Editing a nanobody against an archaeal Nmd3 protein

A helix glutamate, flanked by hydrophobic side chains, marks this site on an archaeal Nmd3 N-terminal domain-containing protein. All structures and outcomes here are computed predictions, untested by experiment.

Target: MSKSTHFNNPKYFEAIIQLRPYNQEVFEFIEKQIQNKNNQEYFISKIEELKTGIDIYFSSQRYARTLGQLLKRKFPKGELLITKKMHTRDRMTDRELSRATVLFRLKKKRDDVKEE

Starting nanobody: EVQLLESGGGEVQPGGSLRLSCAASGFTISDYFMSWYRQAPGKQREWVSVIFGRTIASYAESVKGRFTISRDNAKNTLYLQMSSLRAEDTAVYYCARLIPFGPRDNVDSWGQGTLVTVKP

The predicted pose of the binder on its target:
Amino acid sequence: MSKSTHFNNPKYFEAIIQLRPYNQEVFEFIEKQIQNKNNQEYFISKIEELKTGIDIYFSSQRYARTLGQLLKRKFPKGELLITKKMHTRDRMTDRELSRATVLFRLKKKRDDVKEE
Amino acid sequence: EVQLLESGGGEVQPGGSLRLSCAASGFTISDYFMSWYRQAPGKQREWVSVIFGRTIASYAESVKGRFTISRDNAKNTLYLQMSSLRAEDTAVYYCARLIPFGPRDNVDSWGQGTLVTVKP
């Protein structure tokens, strides 16, 4: 049926969702999608705060890529880049770990943007 | 031994403010997602707020704009600043340590709670 939950490994992750820069609306959208999906296999295990934004360590590579596409649709001026790297095997679970990076970058406001 | 000890509850008039504290021991709060929950009489315990890191936080819609979660890593203490309090905010407030953040409650440790009463 479903995979076992990763409650016994709260640090488990298959993807890093990178927000550049941090934007509260973008983060809240991600959070809302996770809650609405209501699947215990979909969770944030860690957030790393950086000067350039945040890295969200996420449990499911497949759904992280879906979140990336949803972000692009919700915030169409953002740039989305998805890369898949690293094959490692978690010796504790004997599972192959393939990780994805889902980068969502908001462009800076251009200097020639007029008020009004 | 993990302990969470809430304080700062009390009685307040509508529109008033309170600051709740949660002193943590047995672990370093910066290593975990920390959260506030509340339980009104006769209702199920509900999530109020979570802090994911130093500054990244989320709030239940019913408290957004009125409550602020924060932490002081040097004191190993979690805070909830409540303002513009309403009668529906009356509840026992609980500090909680989370494992991951997801669609299910992943609380592994609870405090004993502190009562906030907003008088009619």

Numbering is sequential along each chain, with no antibody scheme. Every edit is to the binder, and each trial is compared with the running best, initially this starting sequence.

1. In CDR2, F52 rests against target F27, E31 and I47, and S58 hydrogen-bonds to that E31. Is F52Y+S58Y a good or bad idea for binding? Bad: predicted binding drops sharply. Y52 gains a hydrogen bond to target E31, while Y58 gives that bond up, bonding to target Y22 and touching Q24, F27 and E28. A ring may be too bulky at 58, though the edits are not separated.

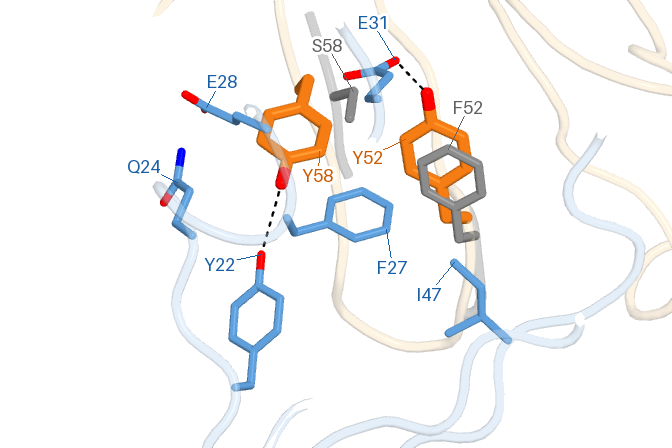
F52Y+S58Y near target Y22, F27 and E31, with old side chains gray, new ones orange and target residues blue. The close-ups each come from a single predicted structure, whose polar contacts are dashed; the text counts only contacts that most of the models share.

2. In CDR3, F101 contacts target E31, Q35 and I44, pairing backbones with I44, and the G102 backbone bonds to target Q35. Does F101V+G102L enhance binding? No, predicted binding is about the same. V101 moves to target F43 and L102 meets target I34 and Q35, while binder F33 and P100 lose contacts. The leucine's new packing may offset the losses.

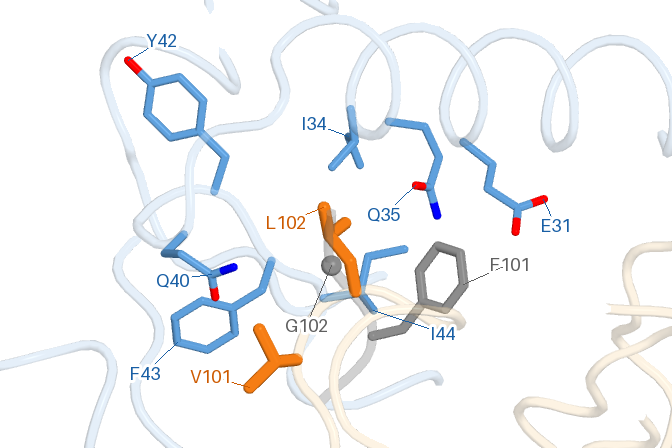
F101V+G102L beside target I34, Q35, F43 and I44.

3. Binder F52 and F101 both touch target E31, among other neighbors. Would F52Y+F101A hurt binding? No, it should help, and this becomes the running best. Y52 keeps the ring's contacts and adds a hydrogen bond to target E31. A101 only grazes target F43, and binder R104 now bonds to target Q35. A hydroxyl that serves the glutamate without sacrificing packing is a plausible reason, but either edit could contribute.

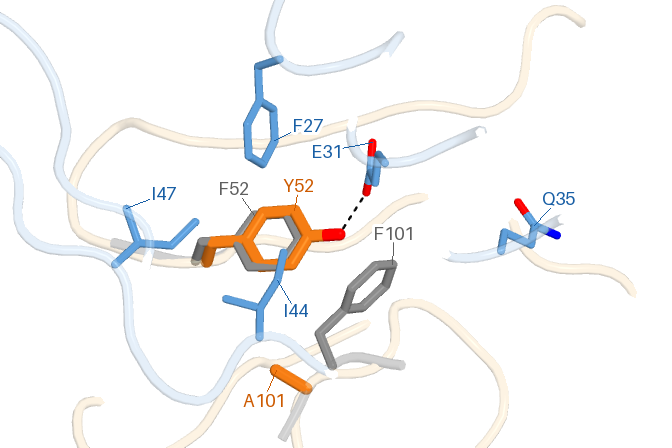
F52Y+F101A with target F27, E31, Q35, I44 and I47.

4. F33 in CDR1 lies against target I44 and K46, and Y52 bonds to target E31. F33M+Y52W: good idea or bad? Bad; modelled binding falls. M33 merely brushes target I44, and W52 keeps the packing without the hydrogen bond. Those losses probably outweigh new CDR3 contacts with target N38 and Q40.

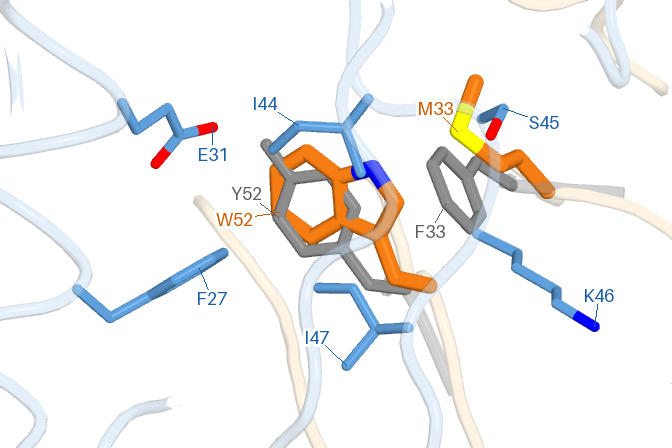
F33M+Y52W near target F27, E31, I44 and K46.

5. Y52 spans target F27, E31 and I47, while binder R54 bonds through its backbone to target E49. Does Y52L+R54E improve binding? No, it is predicted to reduce it. L52 retains target F27 and I47 but leaves E31, E54 keeps the backbone bond, and binder R104 loses its bond to target Q35. Leucine's lack of a hydroxyl may matter, as may the new negative charge near a glutamate.

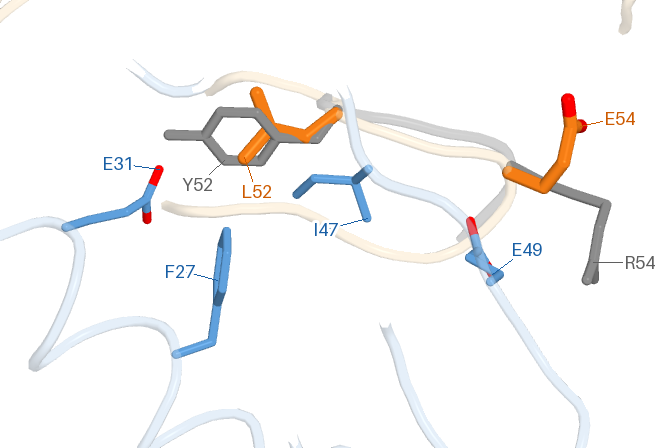
Y52L+R54E with target F27, E31, I47 and E49.

6. F33 covers target I44 and K46, and Y52 reaches target F27, E31 and I47. Would F33Y+Y52K weaken the binder's hold? Yes, it is predicted to hurt badly. The pose shifts, with Y33 hydrogen-bonding and K52 forming a salt bridge to target E31. Binder S58 loses its bond to that glutamate, and framework K64 its bridge to target E28. A charge pair seems a poor substitute for the ring's hydrophobic contacts.

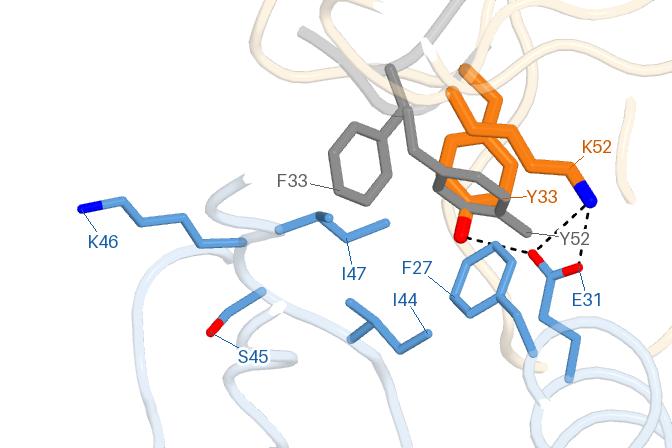
F33Y+Y52K beside target F27, E31, I44 and I47.

7. T55 in CDR2 bonds to target E49 through both backbone and side chain, and D105 in CDR3 skims target N38. Is T55H+D105H a good or bad idea? Neither, really: predicted binding holds steady. H55 keeps only the backbone bond, H105 meets target I44, and binder P103 settles against target N38, N39 and Q40. Added loop contact may balance the lost bond.

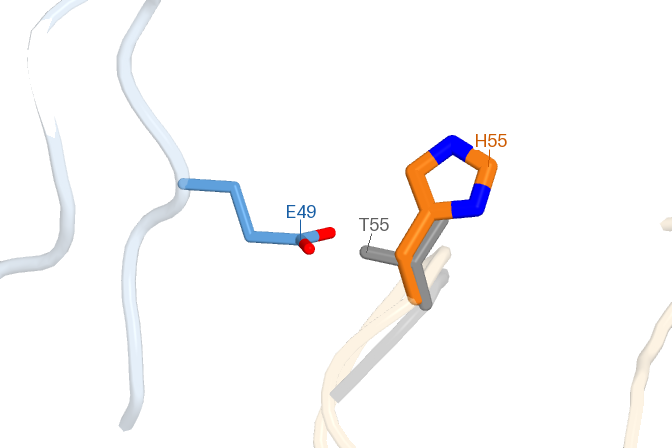
T55H next to target E49.

8. Binder R54 holds target E49 by a backbone bond, and I99 in CDR3 hardly reaches target P10. Does R54Y+I99L strengthen binding? No, computed binding is essentially unaltered. Y54 keeps the bond and L99 finds no lasting partner, suggesting that neither side chain bears much load.

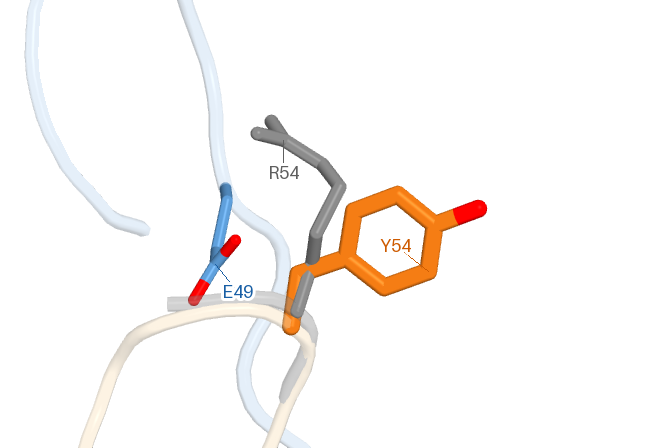
R54Y next to target E49.

9. Y52 sits against target F27, E31 and I47, and its neighbor G53 lightly touches target E49. Would Y52L+G53P hurt? Yes, predicted binding is far worse. The binder cannot be placed with confidence, so contacts offer no explanation. Proline restricts the backbone and might distort CDR2, compounding the loss of tyrosine.

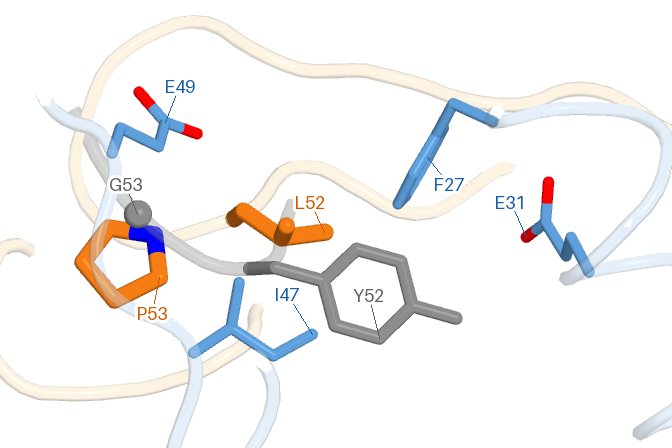
Y52L+G53P with target F27, E31, I47 and E49.

10. I56 in CDR2 nestles among target Y22, F27, I47, E49 and I54, while R104 bonds to target Q35. I56V+R104E: good or bad for binding? Neither; expected affinity stays about level. V56 loses target I54 but adds a backbone bond to E49, and E104 only brushes target Q35 and N38. A smaller branched side chain apparently suffices, and the arginine's bond looks dispensable.

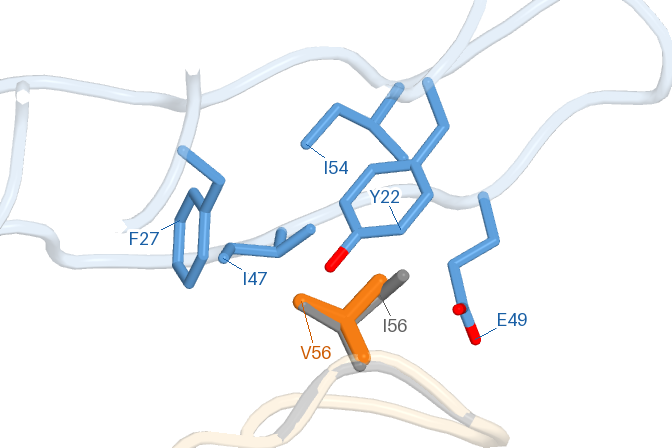
I56V among target Y22, F27, I47, E49 and I54.

11. A101 scarcely meets target F43, and R104 leans on and bonds to target Q35. Does A101F+R104K enhance binding? No, the prediction is about the same. F101 regains its original contacts, including the backbone pairing with target I44, and K104 makes a backbone bond to target N38. The restored ring brings no net gain alongside lysine, so it may be optional.

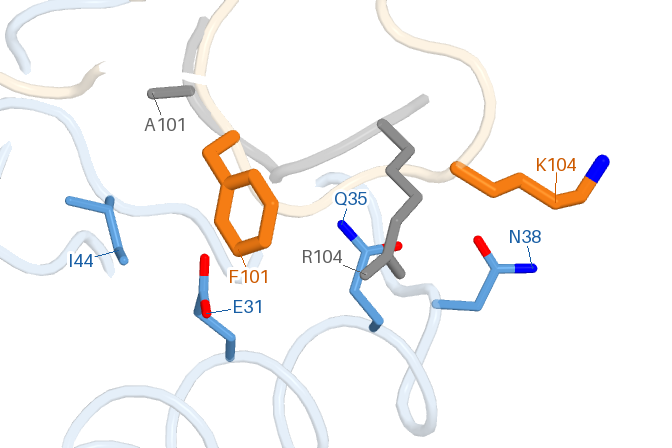
A101F+R104K near target E31, Q35, N38 and I44.

12. G53 just reaches target E49, and P100 in CDR3 rests on target P10 and F43. Would G53S+P100L harm binding? No, it is predicted to help, and both edits carry forward. S53 hydrogen-bonds to target E49 and, with binder T55, presses against it. L100 keeps proline's partners, while binder R104 loses its bond to target Q35. Closer engagement of E49 may explain the gain, though leucine could contribute.

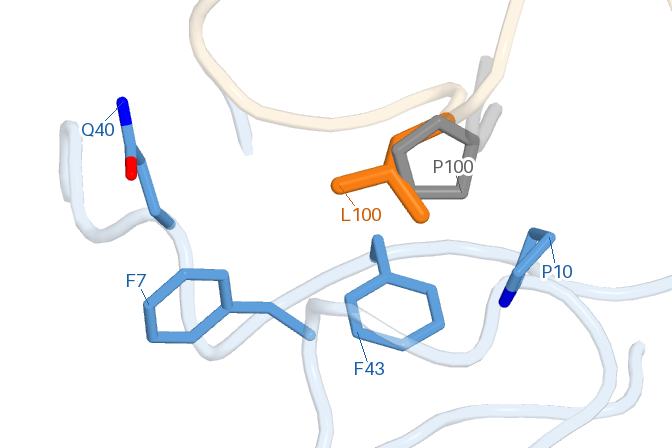
P100L with target F7, P10, Q40 and F43.

13. I56 occupies the patch around target F27 and I47, and P103 in CDR3 lies along target I34, Q35, N38 and N39. Is I56F+P103G a good or bad idea? Bad: modelled binding drops steeply. F56 keeps the same neighbors, but G103 has no stable contact, and binder S53, R54 and T55 each lose an interaction with target E49. The larger ring may displace CDR2, while glycine may loosen CDR3.

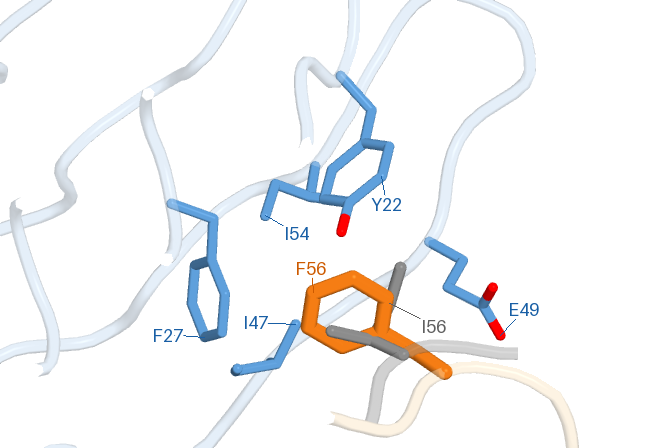
I56F among target Y22, F27, I47, E49 and I54.

14. The hydroxyls of binder Y52 and T55 bond to target E31 and E49, respectively. Does Y52F+T55Y improve binding? No, it lowers predicted binding. F52 and Y55 preserve the packing, and the backbone bond at 55 survives, but both side-chain hydrogen bonds vanish. This suggests that at least one of them matters.

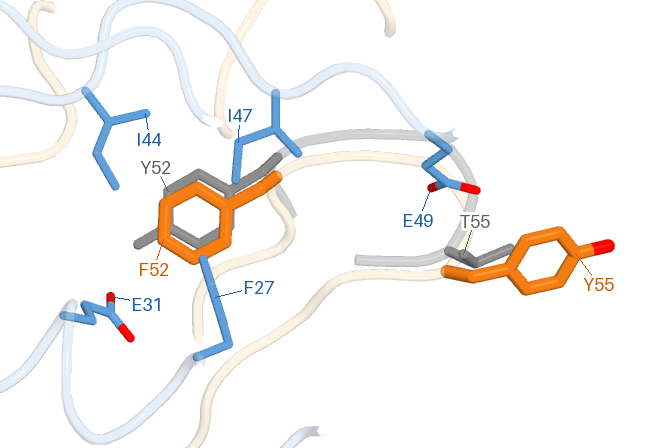
Y52F+T55Y beside target F27, E31, I47 and E49.

15. S58 bonds to target E31, and L100 touches target P10 and F43. Would S58F+L100N hurt how the binder sticks? Yes, it is predicted to hurt. F58 trades its bond for contact with target E28, which loses its salt bridge to binder K64. N100 keeps target F43 and bonds to the backbone of F7. Bulk at 58 again looks disruptive, though its effect is not isolated.

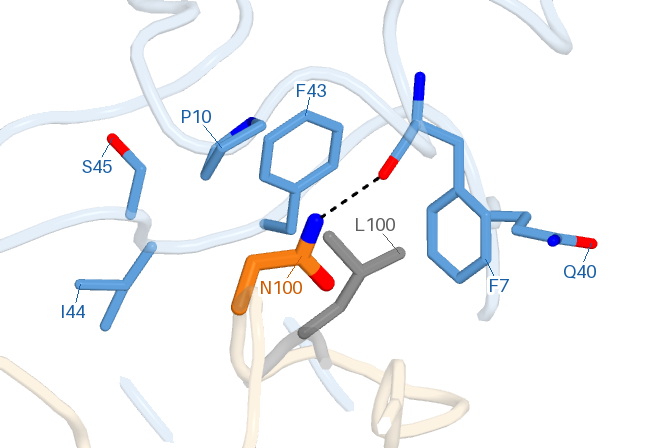
L100N near target F7, P10, Q40 and F43.

16. S53 bonds to target E49, and the G102 backbone to target Q35. S53H+G102I: good idea or bad? Good: predicted affinity rises, making this the running best. H53 keeps serine's interactions, and I102 exchanges the backbone bond for packing along target E31, I34 and Q35. Binder R104 gains a salt bridge to target E31, and binder D31 a backbone bond to target K11. Covering the helix may help, but leucine at 102 brings no net gain in trial 2, so shape or accompanying residues probably matter.

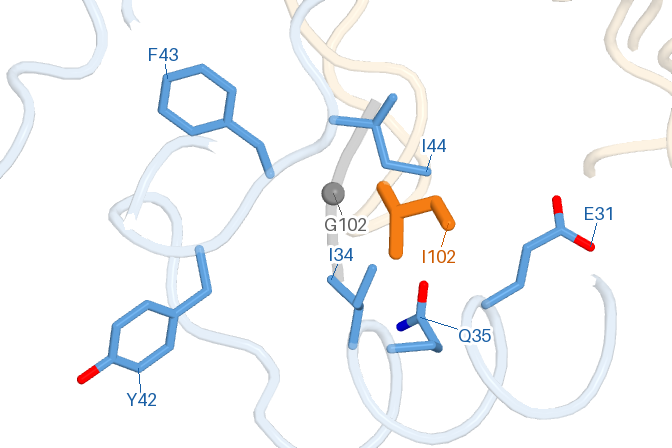
G102I with target E31, I34 and Q35.

17. S58 still bonds to target E31, while L100 now lies against target Q40 and F43. Does S58K+L100M enhance binding? No, it greatly reduces predicted binding. K58 forms a salt bridge with target E31, and M100 contacts target F7 and F43. However, binder K64 loses its bridge to target E28, and binder I56 its contact with target I47. The same losses accompany F58, hinting that larger side chains at 58 disturb their neighbors.

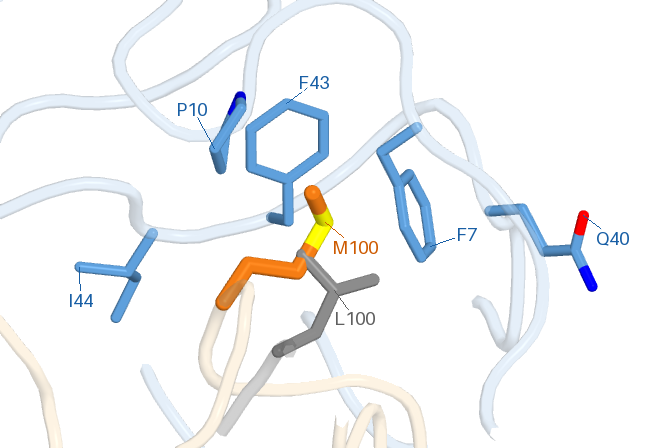
L100M beside target F7, Q40 and F43.

The overall best comes from trial 16. It carries F52Y+G53H+P100L+F101A+G102I relative to the start and is predicted to bind far better, with a confidently modelled interface.

Final nanobody: EVQLLESGGGEVQPGGSLRLSCAASGFTISDYFMSWYRQAPGKQREWVSVIYHRTIASYAESVKGRFTISRDNAKNTLYLQMSSLRAEDTAVYYCARLILAIPRDNVDSWGQGTLVTVKP

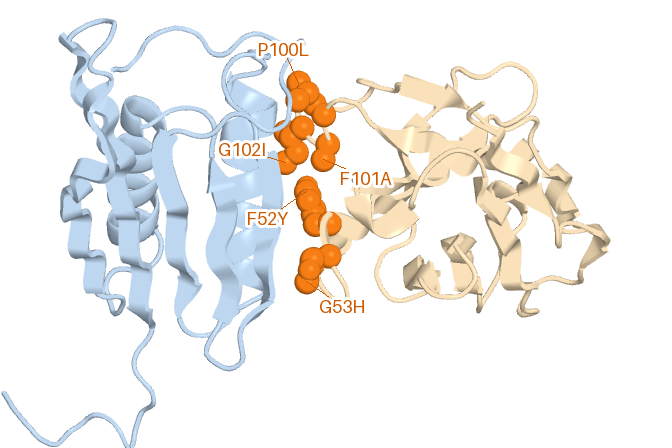
The final complex, with the target pale blue, the binder pale orange and side chains that differ from the start as orange spheres.

Because the edits come in pairs, each position's preference is an inference. The predictions favor a CDR2 that packs around target F27 and I47 while hydrogen-bonding to target E31 and E49. On the binder, that means tyrosine at 52, a donor such as histidine or serine at 53, isoleucine or valine at 56, and a small serine at 58, leaving K64 paired with target E28. Binder positions 54 and 55 bond through the backbone and tolerate some variation.

Elsewhere on the binder, the predictions favor F33 against target I44 to K46, leucine at 100 on target F43, isoleucine at 102 along the helix and proline at 103, while 101 can stay small. They disfavor designs that replace Y52, enlarge 58, put proline at 53 or combine a ring at 56 with glycine at 103. Lysine at 52 or 58 is also best avoided: both variants gain a salt bridge to target E31, yet are predicted to bind far worse.